The target is a bacterial transcriptional regulator.

Target sequence: MRILLVEDDRQISDFISKGLIQANFVVDQAEDGETGLYLARQNLYDAAIIDLMLPVLDGLSLIESLRKDKIKTPVIILSAKRSVDDRIRGLERGGDDYLVKPFIFVELLARLHALIRRTSGVLEPTSLSYADLSMDLLKRQVVRSGEVIELQPREFALLEYLLRNAERVLSKTLILERIWDYRFDPQTNVIDVLVSRLRSKVDRDFPYKLIHTIRGVGYVLKISA

Starting binder sequence: SIDWQKMLMLAEEIKLYFKTTEDKDALRDFLRRARAYANTFEPEARRAALEVIEAAEREVEGR

All structures and binding outcomes described here are computed predictions rather than measurements.

Problem: Binder L10, in helix 1, only grazes target I104. If we make L10->N, do we lose predicted affinity?

Solution: Yes, predicted affinity falls sharply, and the starting sequence remains the working design. The candidate has no reliable bound structure, so contacts cannot explain the loss. Leucine may support the binder's own helix better than the polar asparagine does.

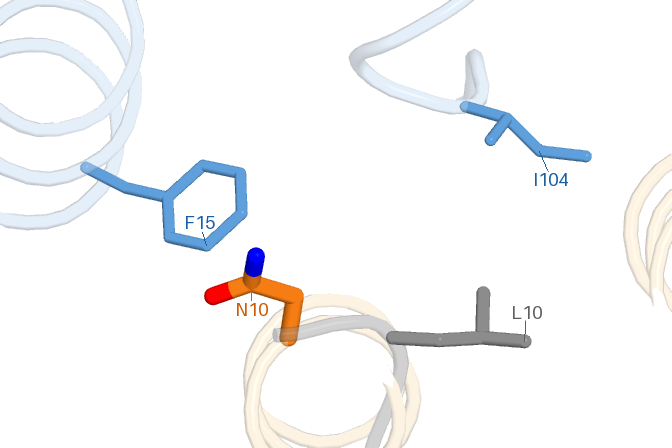
L10->N is shown near target F15 and I104, with the old side chain gray, the new one orange and target residues blue. Only one of the repeated predictions is pictured each time, with dashes for its possible hydrogen bonds; the discussion ignores those that don't recur across predictions.

Problem: Binder E13 lies against target F15, I104 and F105 and hydrogen-bonds to the F105 backbone. Further along helix 1, Y17 rests on target P102 and T20 brushes target D9 and I12, while loop residue T21 skims target P102. Is modelled binding gained or reduced with E13->F, Y17->I, T20->Y and T21->L?

Solution: Greatly reduced in the model, so the working design stays. No convincing complex emerges. Phenylalanine cannot replace the hydrogen bond from position 13, which may matter, but any of these substitutions could contribute.

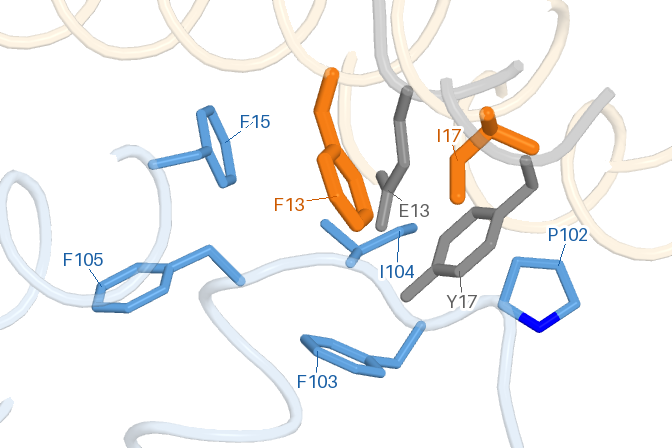
E13->F and Y17->I are shown with target F15 and P102 through F105.

Problem: In binder helix 1, L16 contacts target Q11, I12 and F15, and Y17 meets target P102, which the binder's loop residue T21 also grazes. Binder R33, in helix 2, hydrogen-bonds to the target's P102 backbone and forms a salt bridge with its E107. Do L16->S, Y17->M, T21->K and R33->Y confer improved recognition of the target?

Solution: No, predicted recognition worsens greatly, and the candidate is dropped. Its placement on the target is uncertain. Giving up a nonpolar contact and a charge pair together could be costly, though the effects cannot be separated.

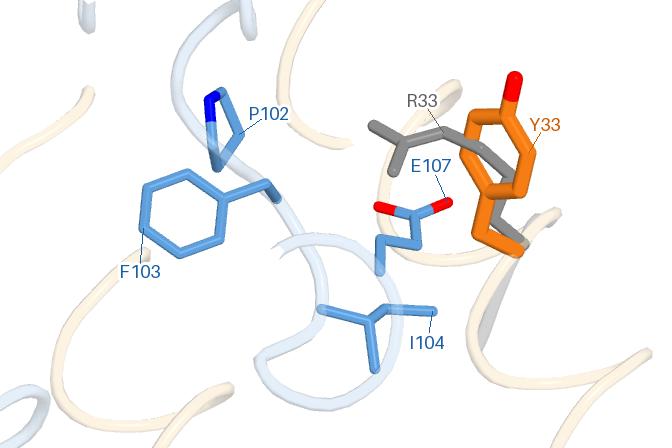
R33->Y is shown beside target P102, F103, I104 and E107.

Problem: On binder helix 1, E12 touches target F15 and pairs with target K18, while E13 contacts target F15, I104 and F105, bonding to the F105 backbone. On helix 2, F30 covers target P102, F103 and I104, and R33 engages target P102 and E107. If we make E12->D, E13->L, F30->I and R33->F, do we lose affinity?

Solution: Yes, computed affinity drops steeply, and none of these is kept. The model finds no dependable binding arrangement. Shortening or removing several polar side chains plausibly leaves target groups without partners, but no single substitution can be blamed.

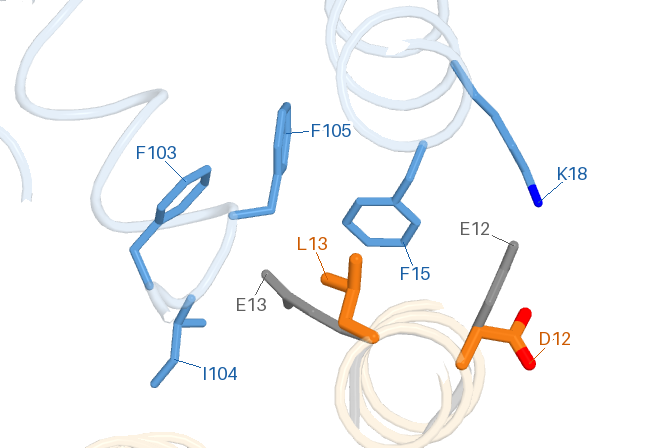
E13->L and E12->D are shown with target F15, K18 and F103 through F105.

Problem: Binder M9, in helix 1, sits against target F15 and F105. Is binding gained or reduced with M9->F?

Solution: Gained, according to the prediction, and F9 enters the working design. The ring keeps both phenylalanine contacts and also reaches target K18 and G19. Glycine has no side chain, so G19 probably leaves room on the target helix for a broad, flat ring to settle beside its aromatic neighbours.

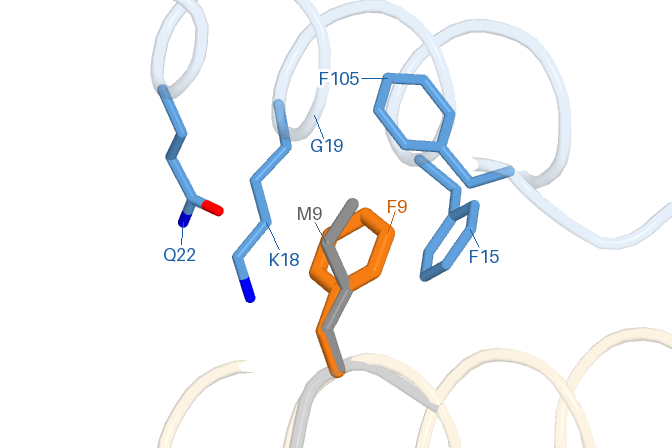
M9->F is shown among target F15, K18, G19, Q22 and F105.

Problem: Binder E13 extends from helix 1 across target F15, I104 and F105, with a hydrogen bond to the F105 backbone. Does E13->D confer improved recognition of the target?

Solution: No, modelled recognition is far worse, and E13 stays. There is no trustworthy complex to inspect. Aspartate has the same charge but is one carbon shorter, so it may bury that charge where it cannot find suitable hydrogen bonds.

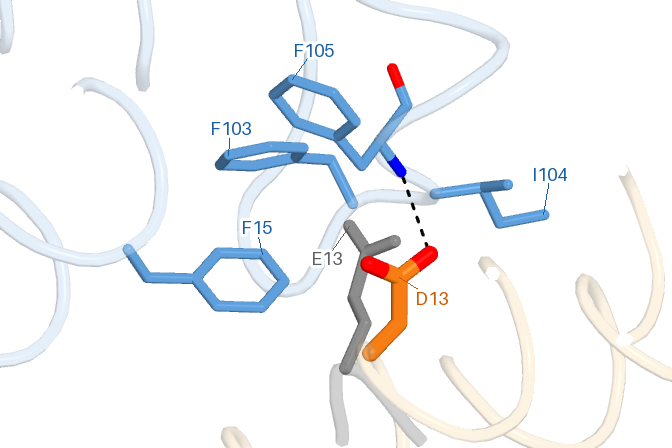
E13->D is shown with target F15, F103, I104 and F105.

Problem: In the working design's current model, R33 on helix 2 forms a salt bridge with target E107. If we make R33->L, do we lose affinity?

Solution: Yes, predicted affinity falls, so the substitution is not carried forward. Binder L33 leans on target F103, and binder Y17 gains a hydrogen bond to that residue's backbone. These additions apparently do not repay the exchange of a charge pair for a branched, nonpolar side chain.

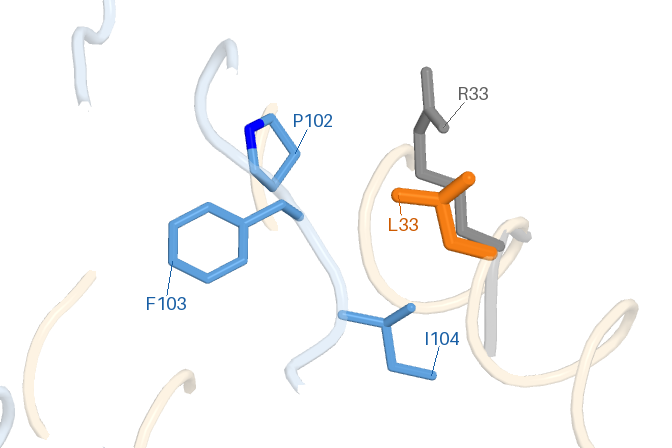
R33->L is shown next to target P102, F103 and I104.

Problem: Binder L16, in helix 1, nestles against Q11, I12 and F15 of a target helix. Is binding gained or reduced with L16->I?

Solution: Neither; predicted binding is about the same, and the working design retains L16. The binder shifts, with isoleucine contacting target Q11 and F15 but no longer I12. This suggests that a nonpolar side chain of similar size can serve despite different branching.

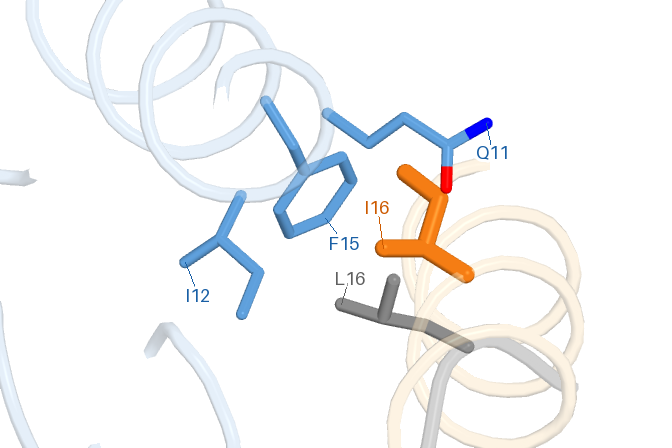
L16->I is shown against target Q11, I12 and F15.

Problem: Binder S1, at the chain's tip, has no lasting target contact. In helix 1, E12 meets target F15 and K18, and Y17 meets target P102; in helix 2, Y37 lies on target I104 and V106. Do S1->A, E12->G, Y17->K and Y37->F improve recognition of the target?

Solution: No, computed recognition deteriorates badly, leaving the working design unchanged. The candidate cannot be placed with confidence. Glycine removes the salt bridge to target K18 and tends to loosen helices, a possible cause that this combination does not isolate.

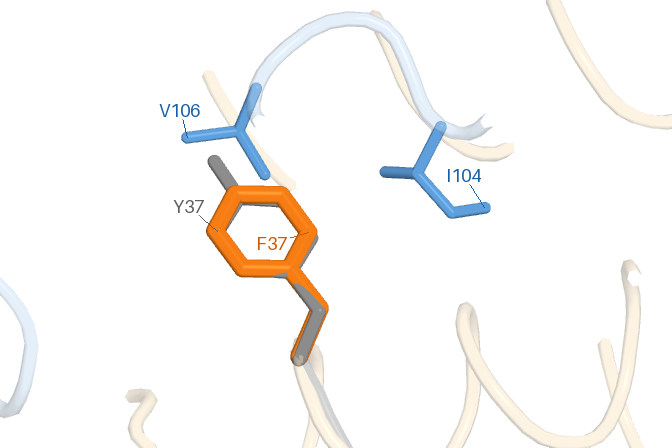
Y37->F is shown with target I104 and V106.

Problem: Binder helix 1 sets L16 against target Q11, I12 and F15, and Y17 against target P102. In helix 2, D25 makes no persistent contact, while F30 spans target P102 through I104. If we make L16->V, Y17->R, D25->R and F30->L, do we lose affinity?

Solution: Yes, expected affinity is much lower, and the candidate is set aside. Without a credible bound structure, the cause is open. Smaller nonpolar side chains might fit loosely, and added positive charge might be unwelcome near target K101.

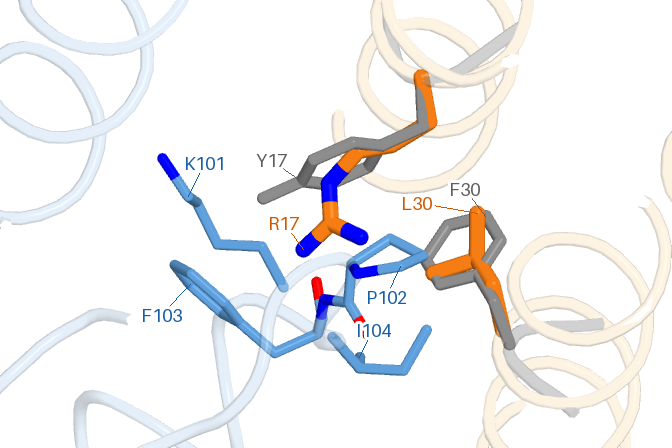
F30->L and Y17->R are shown along target K101 through I104.

Problem: Binder E13, in helix 1, touches target F15, I104 and F105 and accepts a hydrogen bond from the F105 backbone. Is binding gained or reduced with E13->Y?

Solution: Predicted binding is strongly reduced, so E13 remains. Tyrosine contacts target F15 and F103 and hydrogen-bonds to the F103 backbone, but loses I104 and F105. The binder moves, bringing its Y17 against target K101. The ring is probably too large for the original fit, and the new contacts do not appear to compensate.

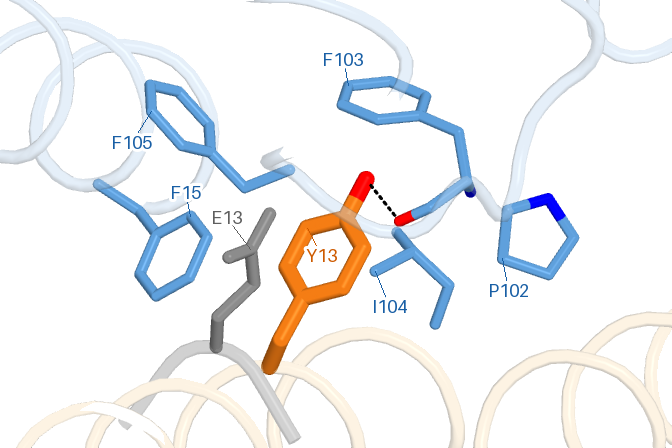
E13->Y is shown with target F15 and P102 through F105.

Problem: Binder E12, in helix 1, rests on target F15 and forms a salt bridge with target K18. Does E12->R confer improved recognition of the target?

Solution: No, recognition is predicted to be much poorer, and E12 is retained. Arginine makes only glancing contact with target F15, and the salt bridge is gone. Placing a positive charge near the target's lysine likely turns attraction into repulsion.

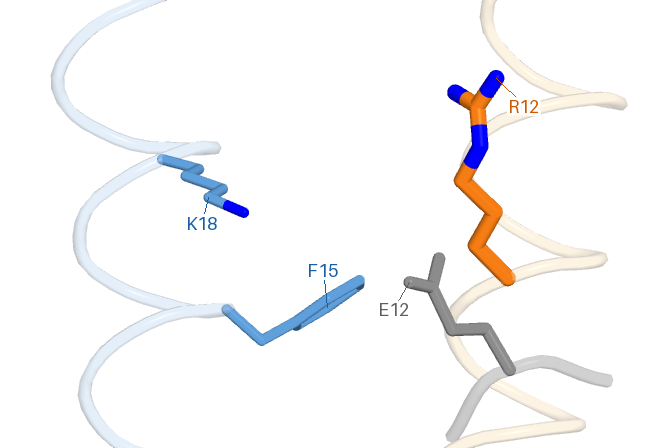
E12->R is shown beside target F15 and K18.

Problem: On helix 1, binder E13 contacts target F15, I104 and F105, including a hydrogen bond to the F105 backbone. If we make E13->N, do we lose affinity?

Solution: No, we gain predicted affinity, and N13 joins F9 in the working design. Asparagine stays against target F15 and hydrogen-bonds to the backbones of target F103 and F105. Elsewhere, binder Y17 now touches target F103, and binder A34 reaches target I104.

An amide can both donate and accept hydrogen bonds, which suits the exposed backbone of a loop. Aspartate is nearly the same size, but its charged group only accepts, while tyrosine can do both but is far bulkier. Compact size and a neutral amide together probably explain the gain.

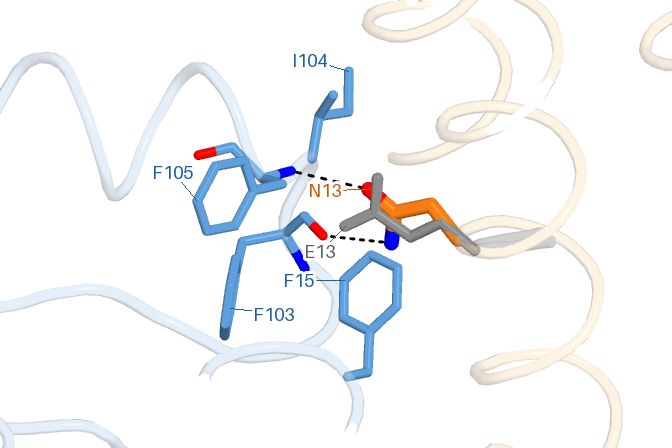
E13->N is shown with target F15, F103, I104 and F105.

Problem: Binder R33, in helix 2, now hydrogen-bonds to the backbone of target P102 and lies against target E107 in a salt bridge. Is binding gained or reduced with R33->Y alone?

Solution: Reduced by a wide margin in the prediction, so the working design holds. Tyrosine merely brushes target I104. Binder T21 gains contact with target P102, while binder A34 loses target I104. The ring seems to sacrifice arginine's polar interactions without finding a snug place for its own bulk.

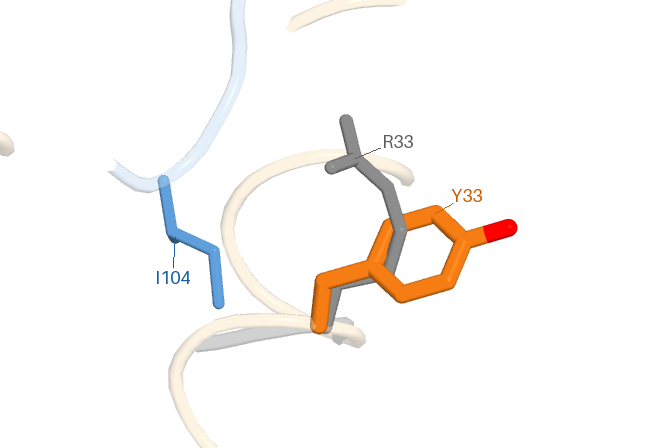
R33->Y is shown near target I104.

Problem: Binder Y17, in helix 1, contacts target P102 and F103. In helix 2, A26 touches target P102, F30 covers target P102 through I104, and R33 engages target P102 and E107. Do Y17->A, A26->S, F30->M and R33->S confer improved recognition of the target?

Solution: Yes, predicted recognition improves, and all four enter the working design. Binder A17 and S26 touch target P102, M30 preserves the contacts of F30, and S33 meets target I104. Binder L10, T20 and T21 settle against target I104, I12 and P102 respectively, although binder A34 loses target I104.

Less bulk around the target loop may let the helices fit more closely, but no substitution earns individual credit. The salt bridge to target E107 is evidently dispensable in this setting, so the losses with leucine and tyrosine at position 33 may also reflect their shapes or their neighbours.

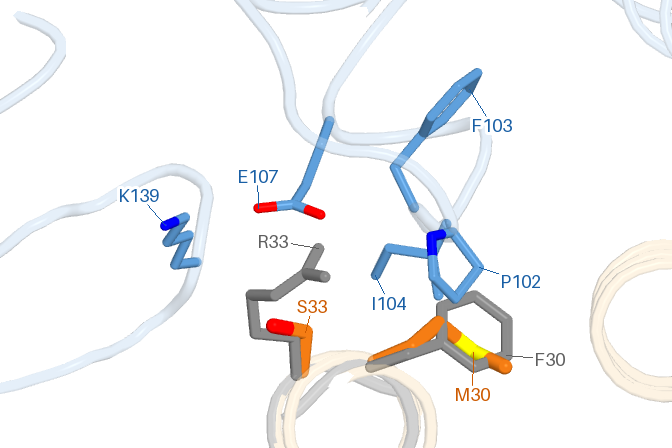
F30->M and R33->S are shown with target P102, F103, I104, E107 and K139.

The best design overall carries M9->F, E13->N, Y17->A, A26->S, F30->M and R33->S. It is predicted to bind far better than the start, with a confidently modelled interface.

Final binder sequence: SIDWQKMLFLAENIKLAFKTTEDKDSLRDMLRSARAYANTFEPEARRAALEVIEAAEREVEGR

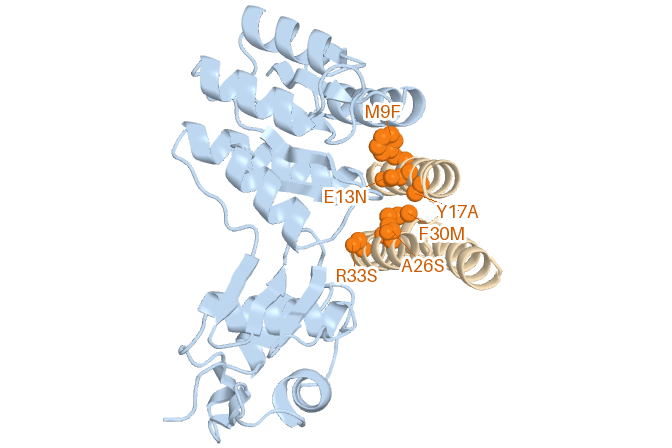
The whole final complex is shown with the target pale blue, the binder pale orange and the side chains that differ from the start as orange spheres.

The predictions favor a binder that covers both the target helix around F15 and the target stretch from P102 to V106. On binder helix 1, they favor an aromatic ring at position 9, glutamate at 12 to pair with target K18, and asparagine at 13 to bond with the backbone of target F103 and F105. Leucine or isoleucine serves at 16, and leucine is preferred to asparagine at 10.

Around target P102 through I104, the predictions favor small side chains at binder positions 17, 26 and 33 with methionine at 30, a preference supported only as a set. In the final model, binder Y37 also lies on target I104 and V106, binder R32 pairs with target E150, and binder N39 touches target P153, though no candidate tests these separately.

The predictions disfavor positive charge at binder position 12, aspartate or a bulky ring at 13, and leucine or tyrosine in place of arginine at 33.